The starting design was a 69-residue, three-helix minibinder set against a response regulator from Desulfobulbaceae, or possibly one domain of that protein.

Target sequence: MLKILVVDDDAANCLLLRAHLENYGKSEIADNGEEALEAVKHSLDIGEPYDLICLDIMMPMMDGNETLRNIRDMEEDAKNSGISQSPSKIIMTTALGDIKTVFESYDNLCDAYLQKPIKKAALLKALVELKLIHNANKPQTK

Starting binder: MSEITEAIKKESIERYNAEGHEGLGFTILILVAARYLKELPPSKITEEEREKIIQEIIELAREAVKADQ

This is the structural model for those sequences.
């Protein structure tokens, strides 16, 4: 079961992603970038890092690109302090009209992009491609 | 469509096909586009050219989303 953080200031998007992911892990919710950073810091402090972070790019105050950079900085600091971990897989979520923001501060820090509204099939395909789950729809049966 | 956008599209399709898929994938398009645009600082293209390329990429992304449904 995956440890998952969903970061989006729209509660409907958070509920949608939680529903899509309910059979694959426990989804915790942050509704802004600062709340997300607090959750990630806590997870690293207790040695239970998130496996997956779904991160909205357009949020008030601290946008997803800034949040992403801060998360990666925290992960690097934890690694340098001798806390062994794999970095979280981070999927950025974006509306098509917000794609310009991706290009304004792209630093190759995330693992995938998905277009909102997030379709279950697209999300699960991304999880398979990131090797977070083995099979998107069902166990292999013969 | 600009030469740069055509190159982005071509590379995106090639990488998506190499992964065993058909057409144009959203993640690969965004990653390839981001890399190309990072290599084109203001000394290499005007802001107007950059904006035109971004608009063309947005239209390709719209097509990729429709095809991926």
């Amino acid at each position: 079961m995956l440890k998952i953080l969903v970061v989006d200031d729209d509660a409907a998007n958070c509920l949608l992603l939680r529903a899509h992911l309910e059979n694959y892990g426990k989804s915790e919710i942050a509704d802004n970038g600062e709340e997300a950073l607090e959750a990630v810091k806590h997870s690293l402090d207790i040695g239970e890092p998130y496996d997956l972070i779904c991160l909205d790019i357009m949020m008030p105050m601290m946008d997803g690109n800034e949040t992403l950079r801060n998360i990666r900085d925290m992960e690097e600091d934890a690694k340098n302090s001798g806390i062994s971990q794999s970095p979280s897989k981070i999927i950025m979520t974006t509306a098509l009209g917000d794609i310009k923001t991706v290009f304004e501060s792209y630093d190759n820090l995330c693992d995938a992009y998905l277009q909102k509204p997030i379709k279950k099939a697209a999300l699960l395909k991304a999880l398979v491609e990131l090797k977070l789950i083995h099979n998107a729809n069902k166990p292999q049966t013969k | 469509m600009s030469e740069i956008t055509e190159a982005i599209k071509k590379e995106s399709i090639e990488r998506y096909n190499a992964e065993g898929h058909e057409g144009l994938g959203f993640t690969i398009l965004i990653l390839v586009a981001a890399r190309y645009l990072k290599e084109l600082p203001p000394s290499k293209i005007t802001e107007e050219e950059r904006e035109k390329i971004i608009q063309e990429i947005i239209e390709l992304a719209r097509e990729a989303v429709k095809a991926d449904q």

All structures here were computed, and every verdict rests on a prediction about the interface, with no affinity measured.

The binder's second helix lay across a largely hydrophobic face of the target. Its Phe26 nestled among the target's Thr94, Leu96, Ile99, Tyr113, Leu114 and Gln115, while Thr27 hydrogen-bonded to the backbone of Tyr113. Ile30, Ala33, Ala34 and Leu37 gathered around the target's Phe103, joined by Ile54 and Ile57 from the third helix. Salt bridges linked binder Glu51 to target Lys100 and binder Asp68 to target Lys125. Throughout, residues numbered below 70 are the binder's, and those above 90 are the target's.

The first candidate put proline in place of Gly23, lysine in place of Leu31 and tyrosine in place of Arg50. Gly23, in a loop, had no lasting contact, Leu31 lay against the target's Tyr106 and Tyr113, and Arg50 grazed Phe103. With these swaps, the predicted interaction was greatly reinforced, and this became the working design. The backbone of Pro23 hydrogen-bonded to Lys125, neighbouring Leu24 settled against Lys125 and Ala126, and Tyr50 rested on Lys100. Lys31 only brushed the target's Tyr106 loop. Proline may have steadied the binder's loop, but the three swaps could not be credited separately.

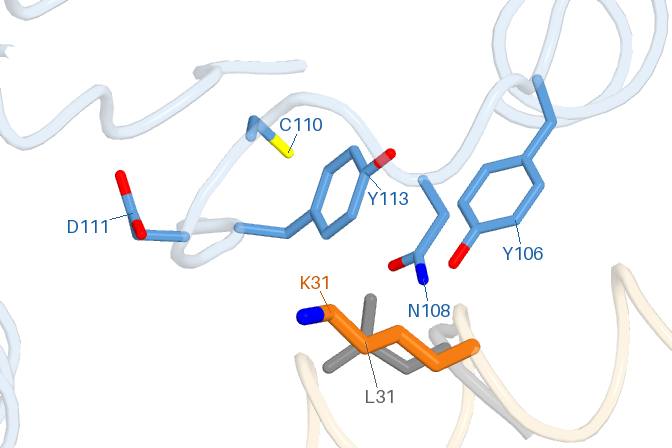
Lysine in place of Leu31 near target Tyr106, Asn108, Cys110, Asp111 and Tyr113, with the old side chain gray, the new one orange and target residues blue. Here and below, any dashes link polar atoms that lie close in one sampled model; some don't hold up in repeat predictions, and the text doesn't count them.

Next came glutamine in place of Asp68, the third-helix partner of target Lys125. This variant was predicted to leave the binder less able to bind. Gln68 hardly reached the lysine, and Leu24 lost its hold on Lys125 and Ala126. A neutral amide was probably a poor substitute for the negative charge.

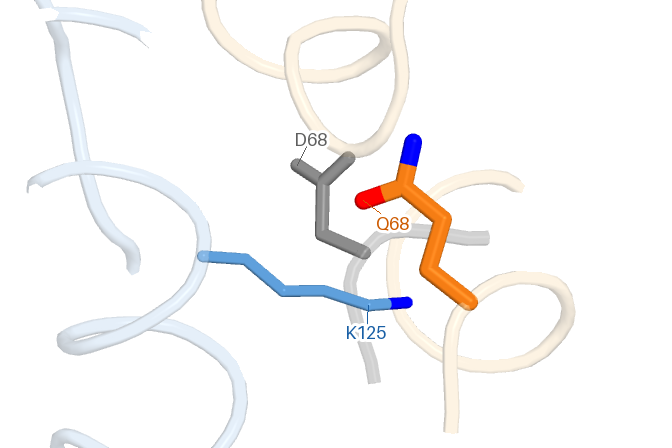
Glutamine in place of Asp68, with target Lys125.

Another candidate had lysine in place of Ile58, a third-helix residue then touching the target's Leu96 and Ile99. Recognition was expected to continue about unaltered, and the working design kept isoleucine. Lys58 still lay against Ile99, suggesting that its long carbon chain could stand in for a hydrophobic side chain here.

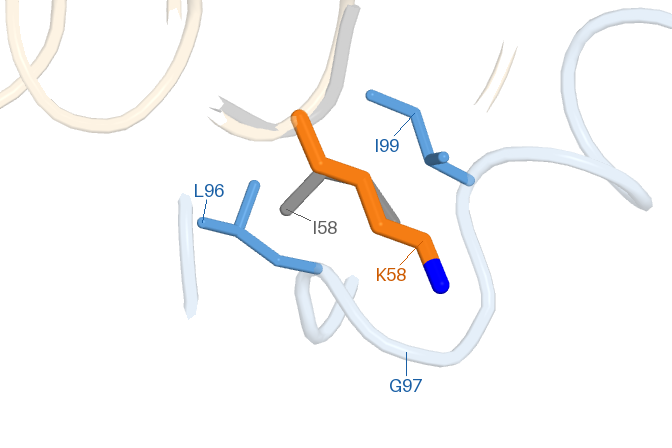
Lysine in place of Ile58, with target Leu96, Gly97 and Ile99.

Arginine in place of Lys31 was then combined with leucine in place of Val65 and alanine in place of Asp68. The old residues had, respectively, brushed the Tyr106 loop, rested on Gln115 and paired with Lys125. Engineered into the working design, the trio loosened predicted binding. Arg31 hydrogen-bonded to the backbone of Cys110 and Asp111, and Leu65 stayed on Gln115, but Ala68 held nothing. The missing salt bridge may have outweighed the new bonds.

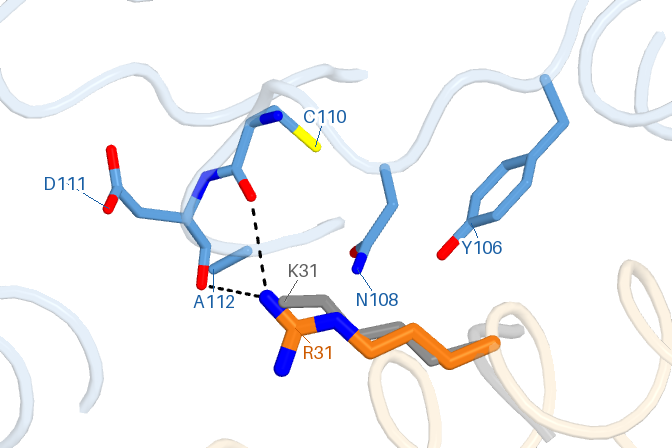
Arginine in place of Lys31, with target Tyr106, Asn108, Cys110, Asp111 and Ala112.

The following candidate placed proline in place of Gly25, which sat at the start of the second helix without a stable target contact. It was predicted to bind more weakly than the working design. Pro25 made no lasting contact either, so contacts did not explain the result. Its ring might have strained the backbone just before Phe26.

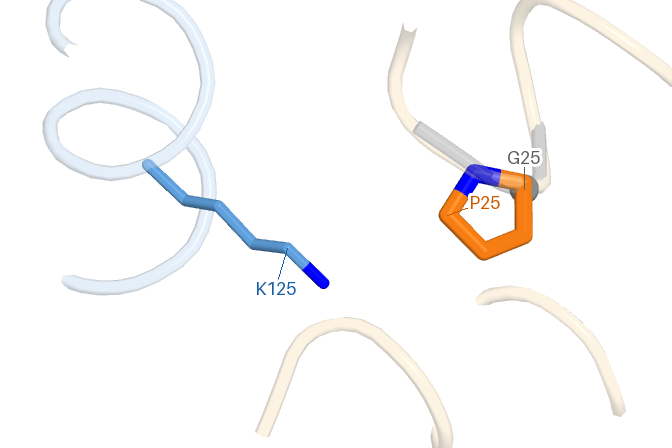
Proline in place of Gly25, with target Lys125.

Three swaps followed: glutamine in place of Pro23, valine in place of Lys31 and isoleucine in place of Lys38. Pro23 had bonded to Lys125, while both second-helix lysines skimmed Tyr106. Due to these changes, the modelled interaction was undermined. The backbone of Gln23 bonded to Glu129 instead, Val31 made only glancing contacts, and Ile38 leaned on Tyr106. Thr27 also lost its packing against Ala112. A shifted loop or the loss of two positive charges could have been responsible.

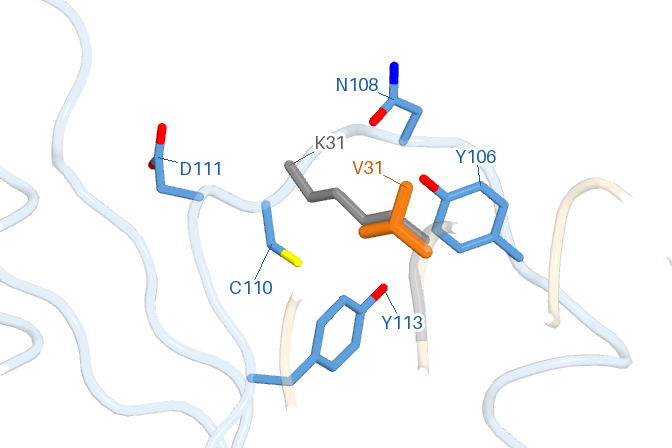
Valine in place of Lys31, with target Tyr106, Asn108, Cys110, Asp111 and Tyr113.

The next candidate carried tyrosine in place of His21, glycine in place of Pro23 and leucine in place of Val65. His21, in the loop, had no regular partner, Pro23 held Lys125, and Val65 touched Gln115. The variant was predicted to be far less able to bind. Tyr21 reached Glu129 and Leu65 kept Gln115, but Gly23 let go of the target, Leu24 left Lys125 and Ala126, and Phe26 lost Leu96. This fitted a bracing role for proline, without isolating it.

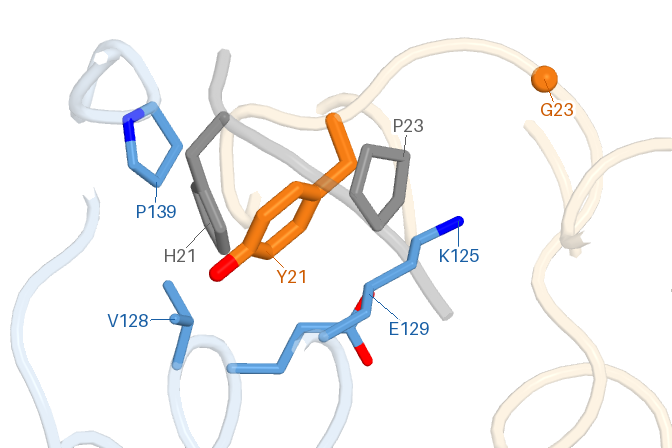
Tyrosine in place of His21 and glycine in place of Pro23, with target Lys125, Val128, Glu129 and Pro139.

Alanine in place of Asp68 was then tried alone, changing the residue paired with target Lys125. With this swap made, recognition was expected to deteriorate sharply. Ala68 had no persistent contact, and new packing by Phe26, Lys31 and Arg62 did not compensate. Together with the glutamine result, this pointed to a need for the charge, although it remained unclear why alanine had cost less alongside Arg31 and Leu65.

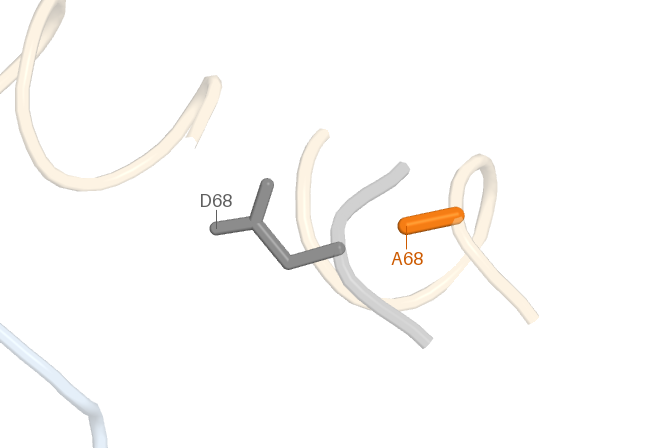
Alanine in place of Asp68, with the old binder laid onto the new pose and no target residue close enough to draw.

Tyrosine in place of His21 and leucine in place of Val65 returned, now with aspartate in place of Glu22. His21 had been unengaged, Val65 lay on Gln115, and Glu22 grazed Lys125 and Glu129. Built into the working design, the set weakened computed binding. Leu65 added contact with Leu96, but Tyr21 and Asp22 scarcely met Glu129, and Leu24 slipped off Lys125. Keeping an acid near the target's Glu129 while disturbing the loop may have been a poor trade.

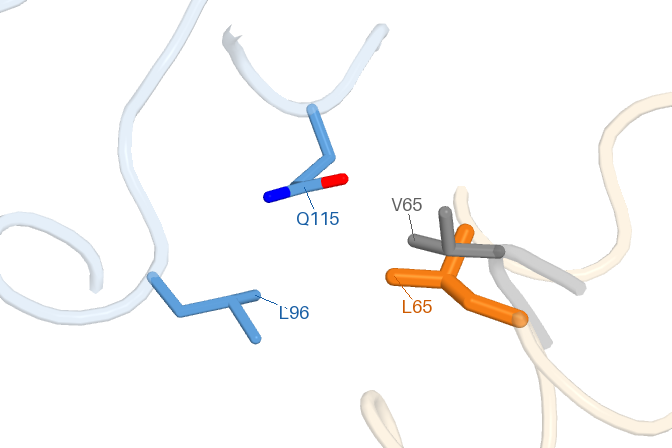
Leucine in place of Val65, with target Leu96 and Gln115.

Another candidate combined serine in place of Ala34, tryptophan in place of Tyr50 and threonine in place of Ile57. Ala34 had touched Phe103 and Tyr106, Tyr50 had touched Lys100, and Ile57 had touched Phe103. The variant was expected to show weaker binding than the working design. Ser34 kept only Tyr106, and Trp50 merely skimmed Lys100 and Glu104. Thr57 stayed on Phe103, but Ile54 lost it. A thinner, more polar cover over that ring was one plausible cause.

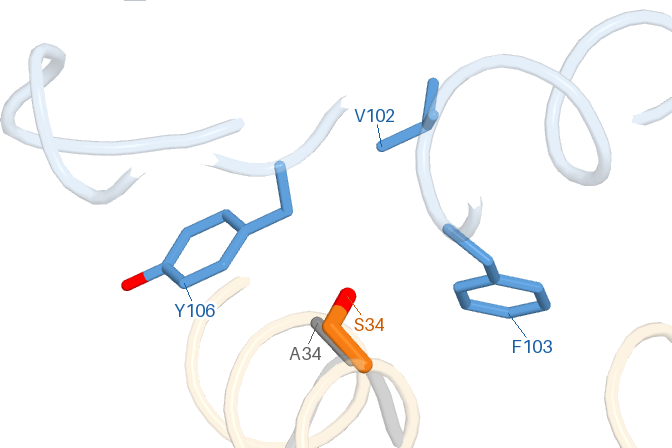
Serine in place of Ala34, with target Val102, Phe103 and Tyr106.

Then came asparagine in place of Glu22, the loop residue in faint contact with the target's Lys125 and Glu129. Due to this swap, the predicted interaction was reinforced, and the candidate became the working design. Asn22 lay against Lys125 and hydrogen-bonded to its backbone. Unlike glutamate or aspartate, the amide could donate a hydrogen bond, and it probably also eased repulsion from Glu129.

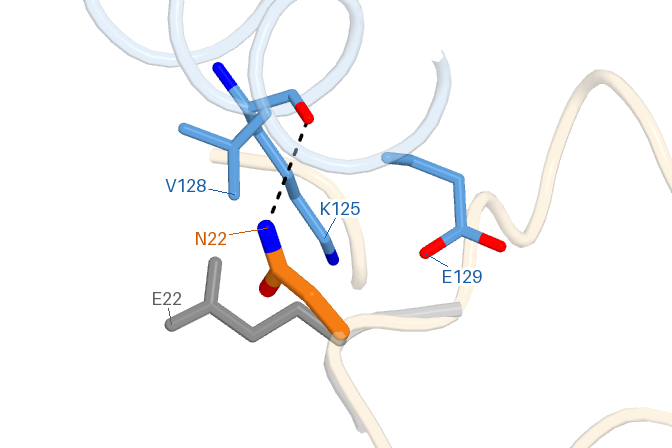
Asparagine in place of Glu22, with target Lys125, Val128 and Glu129.

The next candidate had leucine in place of Asn22, arginine in place of Leu24 and arginine in place of Lys38. Asn22 had held Lys125, Leu24 had covered Lys125, Ala126 and Glu129, and Lys38 had brushed Tyr106. This variant was predicted to leave the binder less able to bind. Leu22 found no steady partner, Arg24 moved to Ala122, and Arg38 only grazed Tyr106 and Asp107. Pro23 lost its hydrogen bond too, suggesting that the loop's grip on the target helix had come undone.

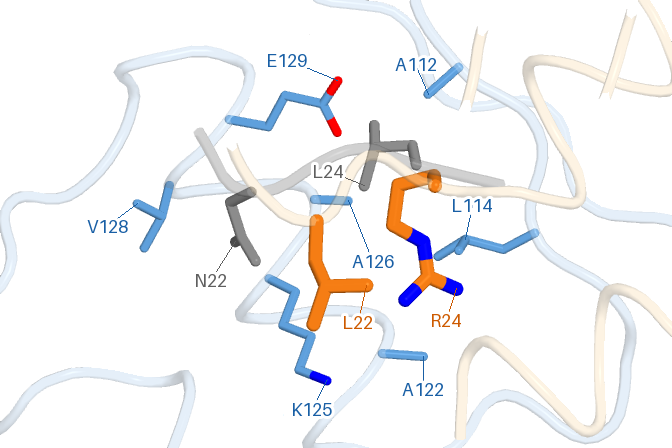
Arginine in place of Leu24 and leucine in place of Asn22, with target Ala112, Leu114, Ala122, Lys125, Ala126, Val128 and Glu129.

Glycine in place of Ala34 followed, removing a second-helix methyl group that pressed on the target's Phe103 and Tyr106. Recognition was expected to improve with this swap, and it was carried into the working design. Gly34 itself hardly met either ring, but Lys31 gained hydrogen bonds to Tyr106 and Asn108, and Phe26 regained Ile99. Glycine usually costs helix stability, yet here the freed space may have let the helix seat better.

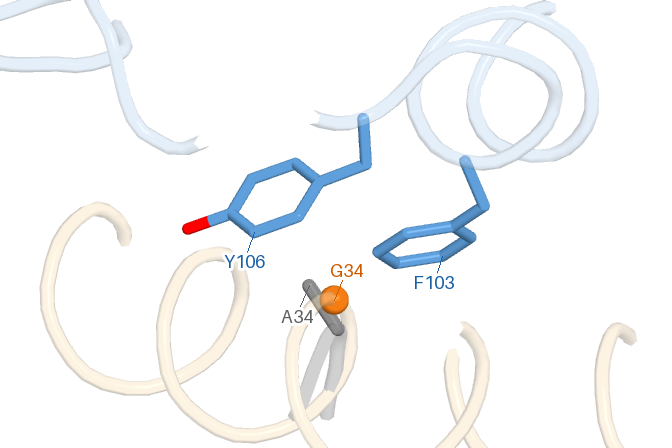
Glycine in place of Ala34, with target Phe103 and Tyr106.

Next was glutamine in place of Lys38, which by now formed a salt bridge with target Asp107. Introduced into the working design, it roughly preserved predicted binding, and lysine was retained. Gln38 hydrogen-bonded to the backbone of Tyr106, so one polar contact apparently replaced another.

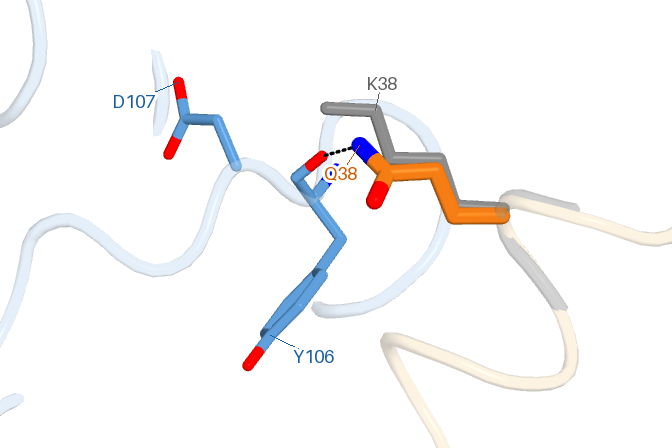
Glutamine in place of Lys38, with target Tyr106 and Asp107.

Another candidate put glutamine in place of Gly34, which lightly touched Phe103 and Tyr106. It was expected to bind more weakly than the working design. Gln34 lay on Phe103 and hydrogen-bonded to Tyr113 and the backbone of Val102 and Ser105. However, Phe26 lost Ile99, Lys31 lost its bond to Tyr106, and Lys38 lost its salt bridge. The larger side chain seemed to make its own contacts at its neighbours' expense.

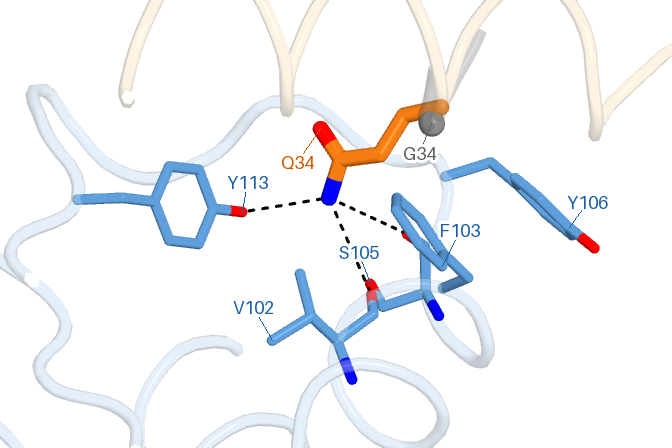
Glutamine in place of Gly34, with target Val102, Phe103, Ser105, Tyr106 and Tyr113.

Proline in place of Ile57 then altered a residue that rested on target Phe103 from within the third helix. Due to this swap, the modelled interaction was severely undermined. No reliable bound arrangement emerged. Proline lacks the backbone hydrogen that a helix needs, so it probably disrupted the helix itself.

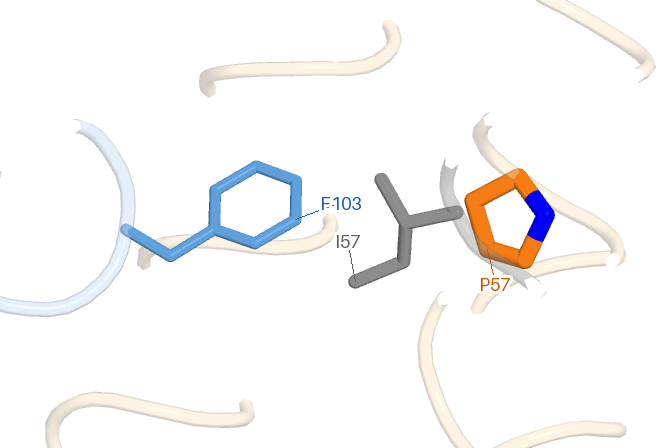
Proline in place of Ile57, with target Phe103.

The following candidate had phenylalanine in place of Arg35, a second-helix residue only just reaching Tyr106. The variant was predicted to be far less able to bind. Phe35 touched Tyr106 just as lightly, while the distant Asn22 and Pro23 lost contacts with Lys125. The local contacts offered no explanation for so large an effect.

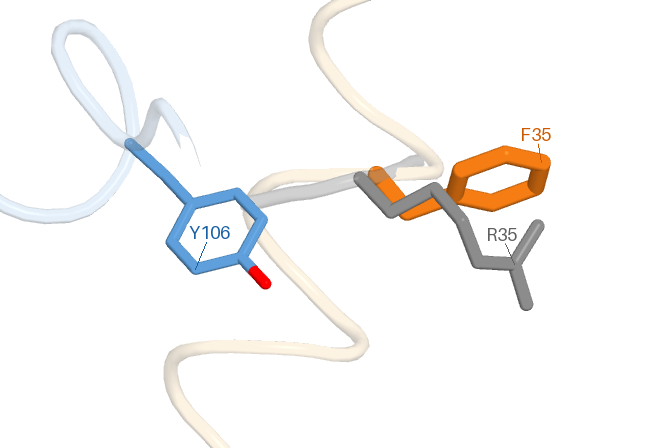
Phenylalanine in place of Arg35, with target Tyr106.

Tyrosine in place of His21 was next joined by alanine in place of Gly34 and arginine in place of Ile54. His21 had grazed Glu129, Gly34 had grazed Phe103 and Tyr106, and Ile54 had lain against Lys100 and Phe103. With all three made, recognition was expected to deteriorate greatly. Tyr21 reached Pro139 and Ala34 pressed on both rings again, while Arg54 left Phe103 and brought its positive charge close to Lys100. That repulsion probably added to the cost of undoing the glycine swap.

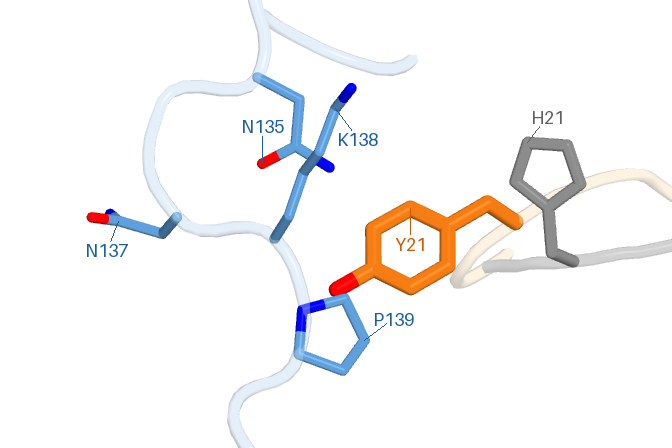
Tyrosine in place of His21, with target Asn135, Asn137, Lys138 and Pro139.

A further candidate carried tyrosine in place of Leu24, alanine in place of Phe26 and alanine in place of Ile54. Leu24 had covered the target's Lys125 helix, Phe26 had filled the hollow beside Leu96, Ile99 and Tyr113, and Ile54 had touched Lys100 and Phe103. Engineered into the working design, these swaps drastically loosened predicted binding. The complex could no longer be modelled with confidence. Removing two substantial hydrophobic side chains was a likely cause, though no single swap could be blamed.

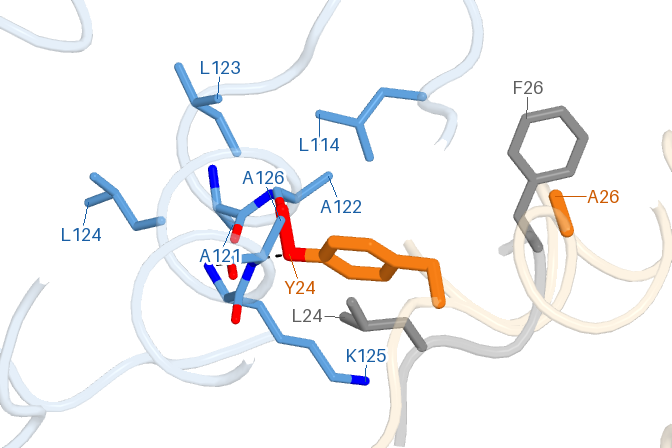
Tyrosine in place of Leu24 and alanine in place of Phe26, with target Leu114, Ala121, Ala122, Leu123, Leu124, Lys125 and Ala126.

The best design overall carried Asn22, Pro23, Lys31, Gly34 and Tyr50. It was predicted to bind far better than the starting design, with a confidently modelled interface.

Final binder: MSEITEAIKKESIERYNAEGHNPLGFTILIKVAGRYLKELPPSKITEEEYEKIIQEIIELAREAVKADQ

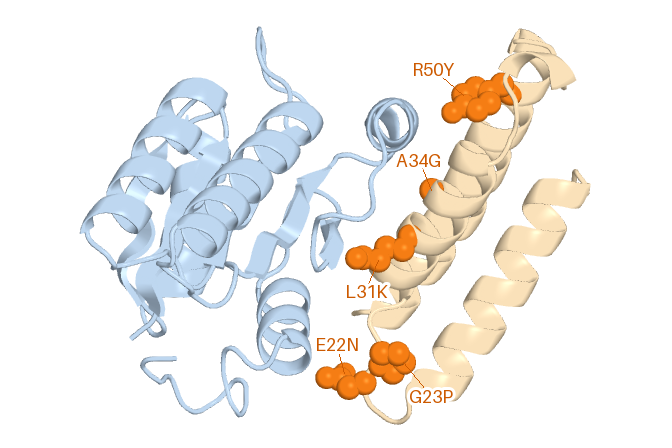
The whole final complex, with the target pale blue, the binder pale orange and side chains that differ from the start shown as orange spheres.

For this target, the predictions favored a hydrophobic centre: the binder's aromatic Phe26 in the hollow beside target Leu96, Ile99 and Tyr113, with Ile30, Ala33, Leu37, Ile54 and Ile57 around target Phe103. Binder position 34 did best with no side chain at all. Target Lys125 was best served by a negative charge at binder position 68 and by a loop of Asn22, Pro23 and Leu24. Along the rim, the favored design set Lys31 against the target's Tyr106 loop, and Tyr50 and Glu51 against target Lys100. Binder position 38 tolerated glutamine, and position 58 tolerated lysine.

The predictions argued against neutralizing Asp68, adding bulk at 34, putting proline at 25 or 57, and replacing Arg35 with phenylalanine. Less directly, since those swaps came in groups, they also discouraged a positive charge at 54 and shrinking Phe26. New contacts often failed to help when established ones were lost elsewhere.